Interviewer: What is the target, and where does the binder sit?

Designer: The target is a DUF6884 domain-containing protein from Flavobacteriales, possibly just one domain of it. A 90-residue minibinder lies across a site formed mainly by a helix, a neighbouring strand and nearby loops. All structures and binding effects here are inferred by computation, not observed.

Interviewer: The target sequence is: MLAYCTYCSAKKTHSEELLPAIDLYKSERITAVFNLAKTECRRFLILSGKLGVIEPYQKIDYYDHLLKPSEVDGHAELVASQLKEKKISQLVFFMNSITHDKNIKPYADCIIKAAAKSQISIEFRDAPFSD

The starting binder, our first baseline, is: NRLEEEAERLARELTSLLRRMGIIGDMDFEKAKNLINALVFYFRGAAESAEEFDRAAEDYLSLYKGIDEGLIREFTKVLRRYAEVKEAAQ

Each mutant is compared with the baseline, the best design so far. What happens with the binder replacements F41Y and Y60A together?

Designer: Binder Phe41 rests against target Met95, Phe124, Arg125 and Asp126, and binder Tyr60 against target Asp109 and Ile112. The mutant scores below the baseline. Tyr41 keeps its neighbours and adds hydrogen bonds to Asp126, but Ala60 hardly reaches the target, and binder Asp59 loses its salt bridge to target Lys105. Lost packing may outweigh the new bonds, though the two effects cannot be separated.

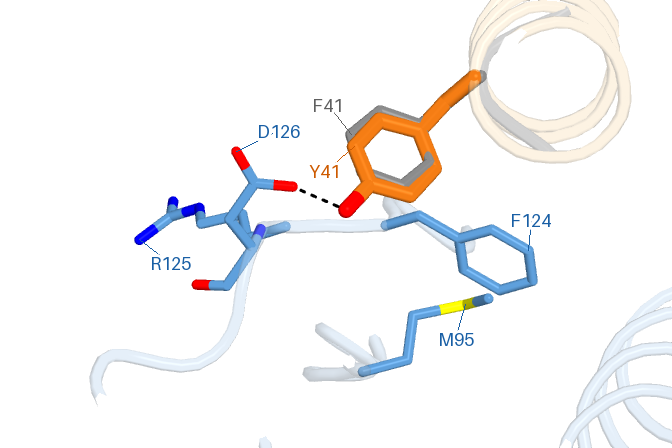
F41Y beside target Met95, Phe124, Arg125 and Asp126, with the old side chain gray, the new one orange and target residues blue. Dashes in these pictures mark polar contacts in a single prediction; a bond that most other predictions lack is treated as absent in the text.

Interviewer: What about Y64S?

Designer: Tyr64, in a binder loop, lies against target Lys113. The replacement is a predicted loss. Ser64 hydrogen-bonds to that lysine, but the binder's Asp59 salt bridge disappears. A small polar group is probably a poor substitute for a ring covering the lysine's hydrocarbon stem.

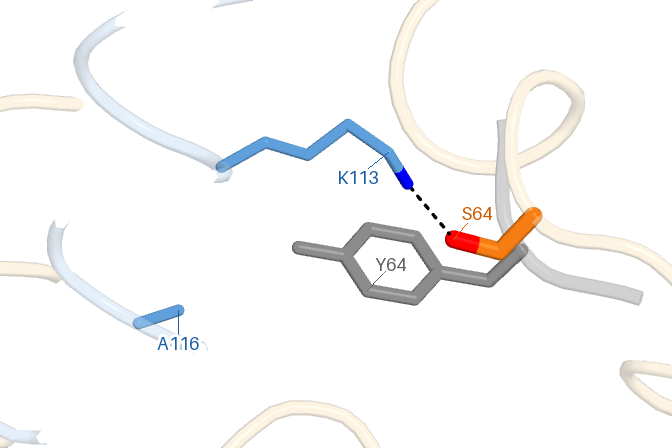
Y64S with target Lys113 and Ala116.

Interviewer: How does N34S fare?

Designer: Asn34, on the binder's second helix, hydrogen-bonds to target Ser121. By the model, this mutant is more likely to bind, and it becomes the baseline. Ser34 keeps that bond, nestles against Ser121 and adds a hydrogen bond to the backbone of target Ile122. The shorter side chain may let the helix settle closer to the strand, since binder Met27 and Lys31 also gain contacts.

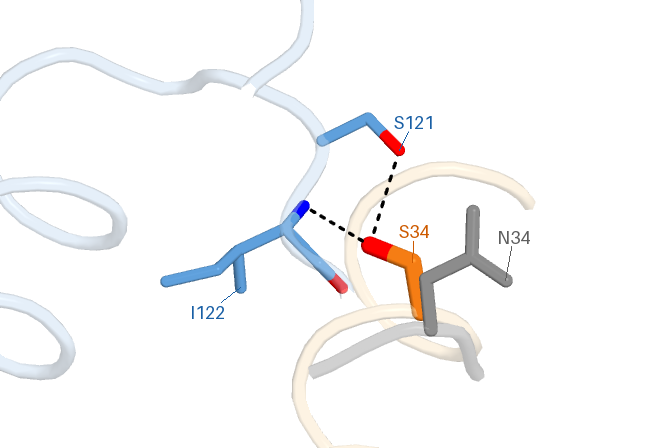
N34S with target Ser121 and Ile122.

Interviewer: And Y42H?

Designer: Binder Tyr42, on the same helix, touches target Ile98, Ala108, Ile112 and Phe124 and hydrogen-bonds to Asp109. The mutant is superior by the score, so His42 is carried forward. It gives up Ile98 but keeps the other hydrophobic neighbours and the hydrogen bond, while binder Leu35 gains target Ile112 and Ala116. A smaller polar ring seems to do the same job while letting the helix pack better.

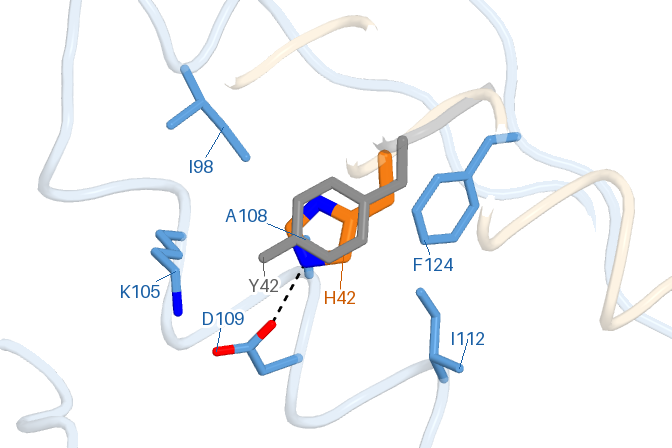
Y42H among target Ile98, Lys105, Ala108, Asp109, Ile112 and Phe124.

Interviewer: What does L63T do?

Designer: Leu63, on the binder's third helix, contacts target Val72, Asp109 and Lys113. The mutant scores about level with the baseline, which stays as it is. Thr63 exchanges that packing for a hydrogen bond to Lys113, apparently an even trade on this partly polar surface.

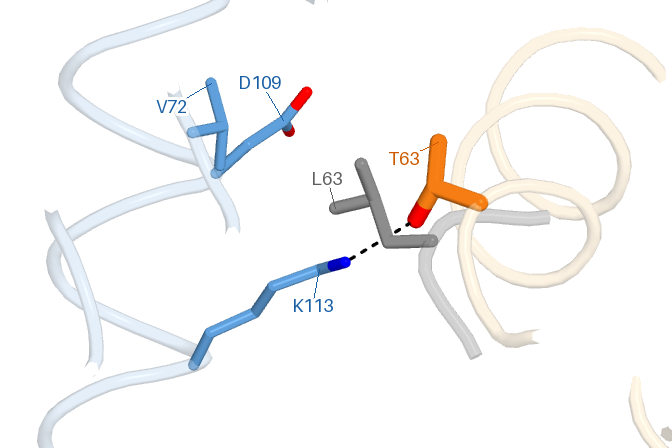
L63T with target Val72, Asp109 and Lys113.

Interviewer: What comes of L39D?

Designer: Binder Leu39 leans on target Ile112 from the second helix. The predicted loss is large. Asp39 scarcely reaches Ile112, and binder Leu35 loses hold of it too. The likely cost is placing a charge, which prefers water, against a hydrophobic patch that cannot compensate it.

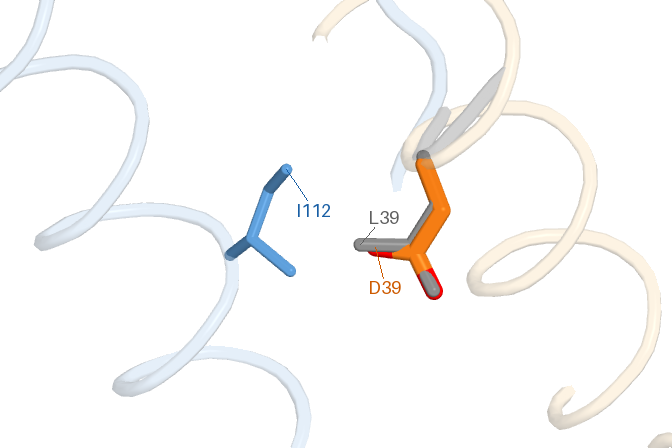
L39D beside target Ile112.

Interviewer: How about L63F?

Designer: The baseline still has Leu63 against target Val72, Asp109 and Lys113. Phenylalanine there is inferior by the score. It keeps Val72 and Asp109 but loses Lys113, and binder Ser34 loses its bond to target Ser121. Both leucine and threonine engage Lys113, so that contact may matter more than hydrophobic bulk.

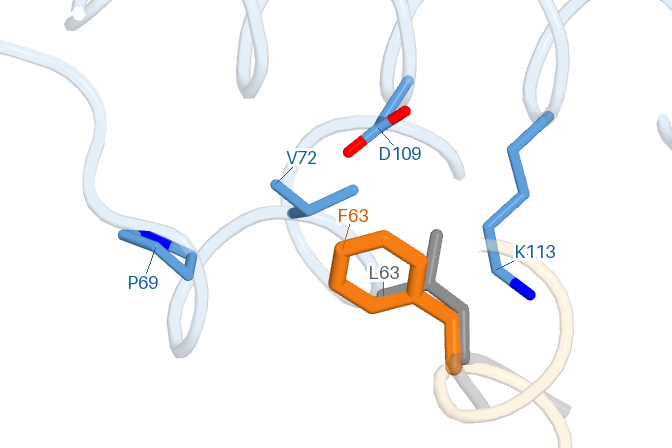
L63F with target Pro69, Val72, Asp109 and Lys113.

Interviewer: What happens with F41L?

Designer: Binder Phe41 extends from the second helix over target Met95, Phe124 and Arg125. By the model, the mutant is far less likely to bind. No reliable arrangement of the complex emerges, so there are no new contacts to describe. Presumably a branched side chain cannot cover this strand surface as a flat ring does.

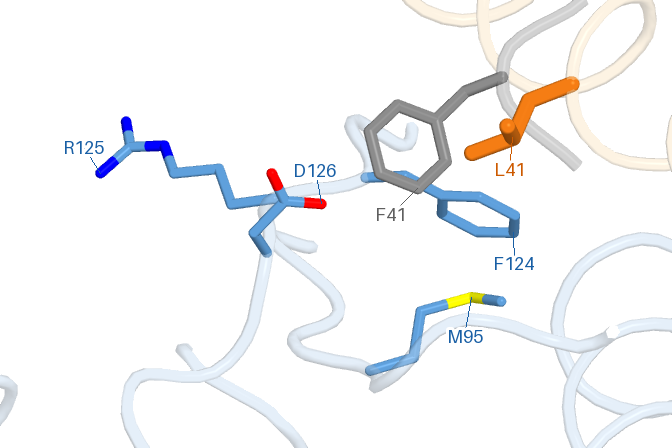
F41L with target Met95, Phe124, Arg125 and Asp126.

Interviewer: And L35Y?

Designer: Leu35, on the binder's second helix, sits against target Ile112 and Ala116. This mutant scores below the baseline. Tyr35 touches the same residues, so the contacts do not explain the drop; the larger ring may simply fit less comfortably.

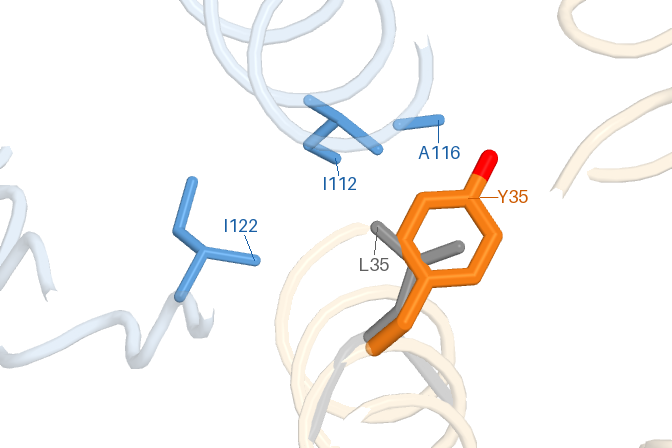
L35Y with target Ile112, Ala116 and Ile122.

Interviewer: Where does M27R land?

Designer: Met27, in a binder loop, lies on target Ala116 and Gln119. The mutant scores far below the baseline. Arg27 retains both and even hydrogen-bonds to the Ala116 backbone, but binder Ile24 and Asp26 lose their hydrogen bonds to Gln119. The long, charged side chain probably gains its own bond by unsettling the loop around it.

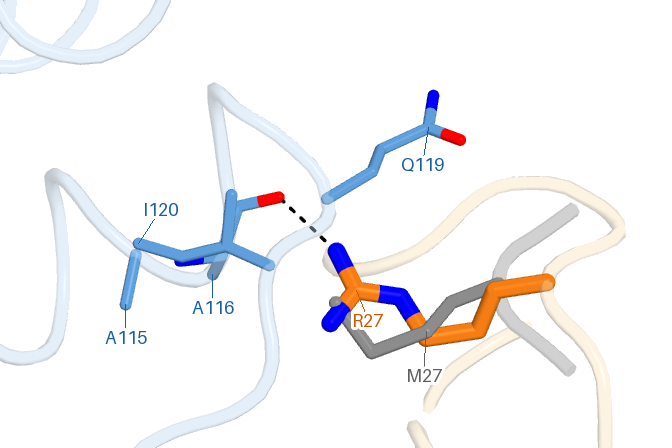
M27R with target Ala115, Ala116, Gln119 and Ile120.

Interviewer: What about F41N?

Designer: This removes the binder ring covering target Met95, Phe124 and Arg125. It brings a large predicted loss, and the model cannot place the binder with confidence. Small, polar asparagine likely offers too little surface to the methionine and phenylalanine opposite.

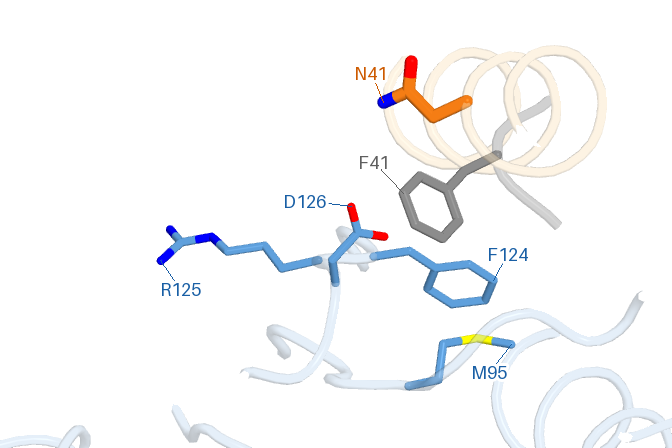
F41N with target Met95, Phe124, Arg125 and Asp126.

Interviewer: How does G45I fare?

Designer: Gly45, on the binder's second helix, hydrogen-bonds through its backbone to target Thr99. The score is essentially unchanged, and glycine stays. Ile45 touches target Met95 and Ser97, and its backbone bonds to target His100 instead. The added packing may just offset the lost Thr99 bonds.

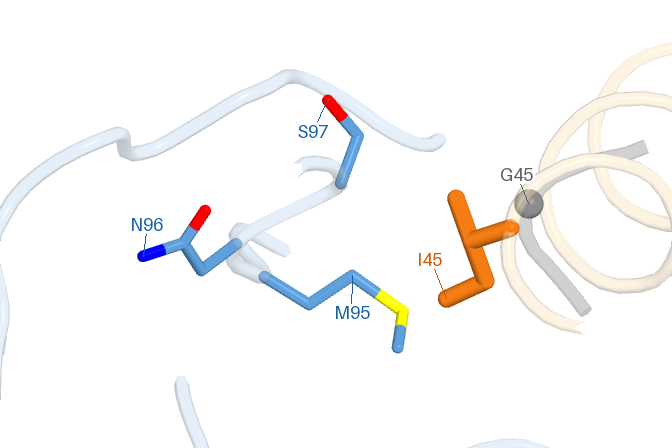
G45I with target Met95, Asn96 and Ser97.

Interviewer: And F41M combined with D59Q?

Designer: Binder Phe41 covers target Met95, Phe124 and Arg125. Asp59, on the binder's third helix, pairs with target Lys105, though it also sits near the like-charged target Asp109. The mutant is far inferior by the score. Met41 loses Met95, and neutral Gln59 only grazes Lys105. Losing the ring, the salt bridge or both could be responsible.

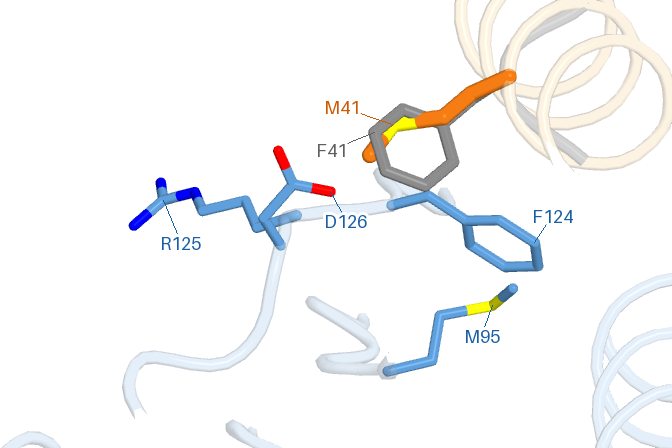
F41M with target Met95, Phe124, Arg125 and Asp126.

Interviewer: What do E48R and D59K do together?

Designer: Glu48, in a binder loop, just brushes target Thr99, while binder Asp59 makes the salt bridge to target Lys105. By the model, this mutant is much less likely to bind. Arg48 finds no lasting partner, and Lys59 hardly meets Lys105. Turning an attractive charge pair into a repulsive one is a plausible cause, but neither replacement appears alone.

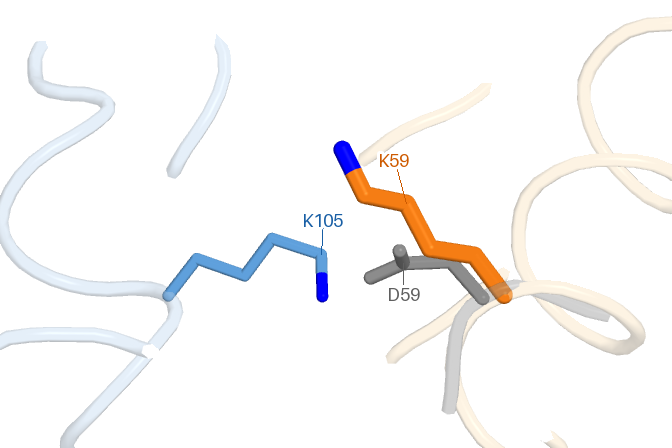
D59K beside target Lys105.

Interviewer: How about K31I with F41L?

Designer: Lys31, on the binder's second helix, lies along target Ile120 and Ser121, and binder Phe41 over target Met95, Phe124 and Arg125. The pair is a predicted loss. Ile31 keeps only Ile120, Leu41 makes slight contact with Phe124, and the binder loop loses hydrogen bonds to target Gln119. Thinner packing along the strand may be to blame. The contacts do not explain why the drop is milder than with F41L alone.

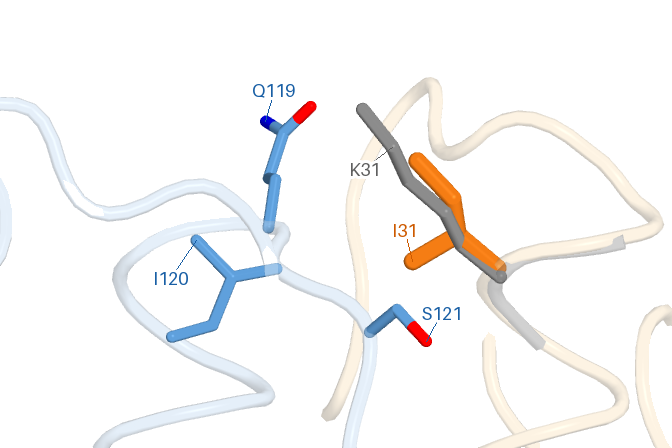
K31I with target Gln119, Ile120 and Ser121.

Interviewer: What comes of H42N with L63R?

Designer: Binder His42 touches target Ala108, Ile112 and Phe124 and bonds to Asp109; binder Leu63 contacts target Val72, Asp109 and Lys113. The mutant scores below the baseline. Asn42 keeps the hydrogen bond and Ile112 but loses Ala108 and Phe124. Arg63 trades its packing for a salt bridge to Asp109, close to the positive target Lys105. Polar contacts seem unable to repay the lost packing, though each replacement's share is unknown.

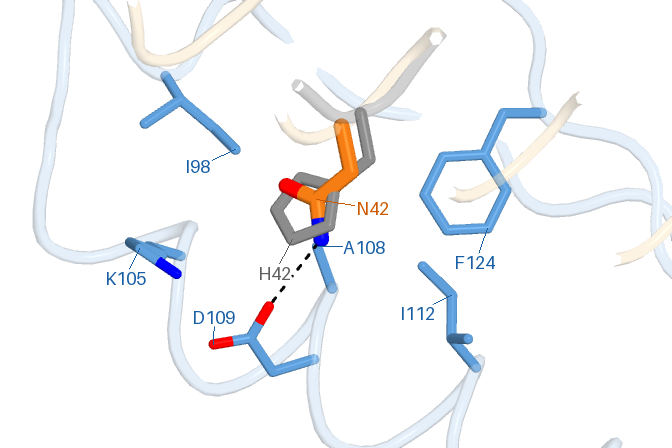
H42N among target Ile98, Lys105, Ala108, Asp109, Ile112 and Phe124.

Interviewer: And I23V with A46L?

Designer: Ile23, in a binder loop, only skims target Ala116, and Ala46, on the binder's second helix, hardly reaches target Ile98 and Thr99. The result is a predicted gain, and both replacements join the baseline. Val23 remains marginal, while Leu46 rests against target Lys105. Binder Leu35 also picks up target Ile122, and binder Phe41 target Ser97. Leucine may fill spare room beside the lysine's stem, but the credit belongs to the pair.

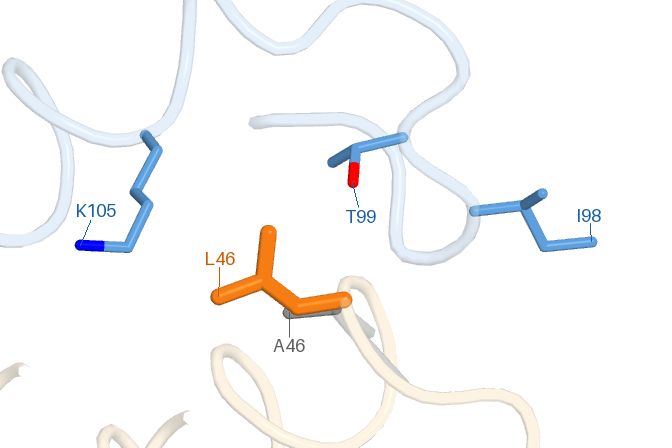
A46L with target Ile98, Thr99 and Lys105.

Interviewer: What happens with M27Y and A38Y?

Designer: Binder Met27 contacts target Ala116 and Gln119, and Ala38, on the binder's second helix, sits against target Phe124. This mutant scores far below the baseline, with no dependable placement on the target. A tyrosine where alanine already touches could force the surfaces apart, although the loop replacement may also contribute.

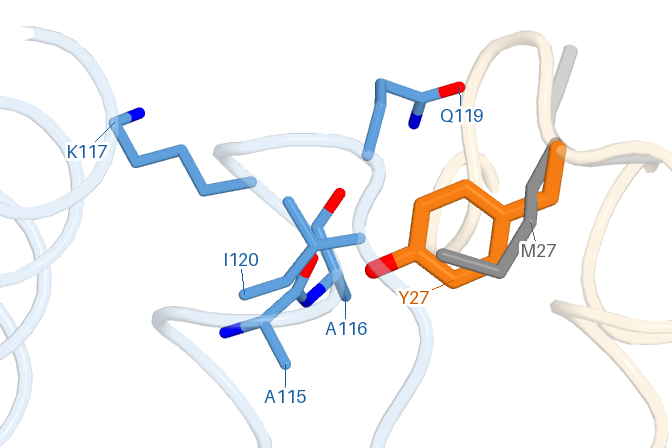
M27Y, laid onto the earlier design's pose, with target Ala115, Ala116, Lys117, Gln119 and Ile120.

Interviewer: Which design is best overall?

Designer: The one carrying I23V, N34S, Y42H and A46L. It scores far above the starting binder, and its interface is predicted with confidence.

Its sequence is: NRLEEEAERLARELTSLLRRMGVIGDMDFEKAKSLINALVFHFRGLAESAEEFDRAAEDYLSLYKGIDEGLIREFTKVLRRYAEVKEAAQ

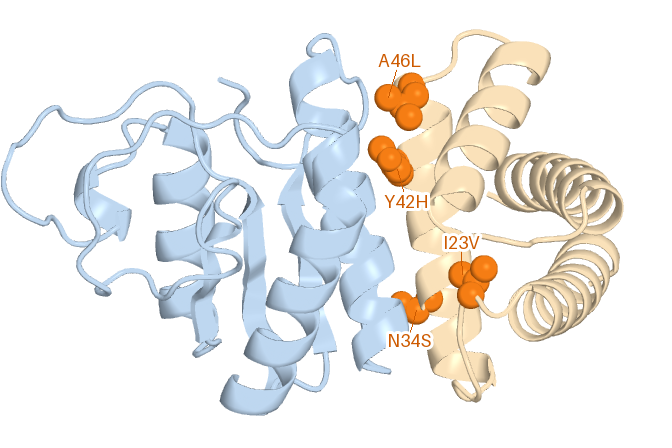
The whole final complex, with the target pale blue, the binder pale orange and side chains that differ from the start as orange spheres.

Interviewer: So what does this target want from a binder?

Designer: The predictions favor a closely fitting hydrophobic helix face over target Ile112, Ala116, Ile122 and Phe124. On the binder, that means leucines at 35 and 39, phenylalanine at 41 and probably a small residue at 38. Compact polar side chains flank them: Ser34 bonds to the target strand's backbone, and His42 combines ring packing with a bond to target Asp109.

Around that core, the favored design meets target Lys105 with binder Leu46 and Asp59, engages target Lys113 with binder Tyr60, Leu63 and Tyr64, and holds target Gln119 with the binder's Met27 loop. Threonine at 63 and isoleucine at 45 are tolerated.

The predictions argue against aspartate at binder position 39, arginine at 27, large rings at 35 or 63, and losing the ring at 41 or 64. Less certainly, they discourage giving up the acid at 59. A new hydrogen bond or salt bridge is not expected to help much when it costs the packing or bonds around it.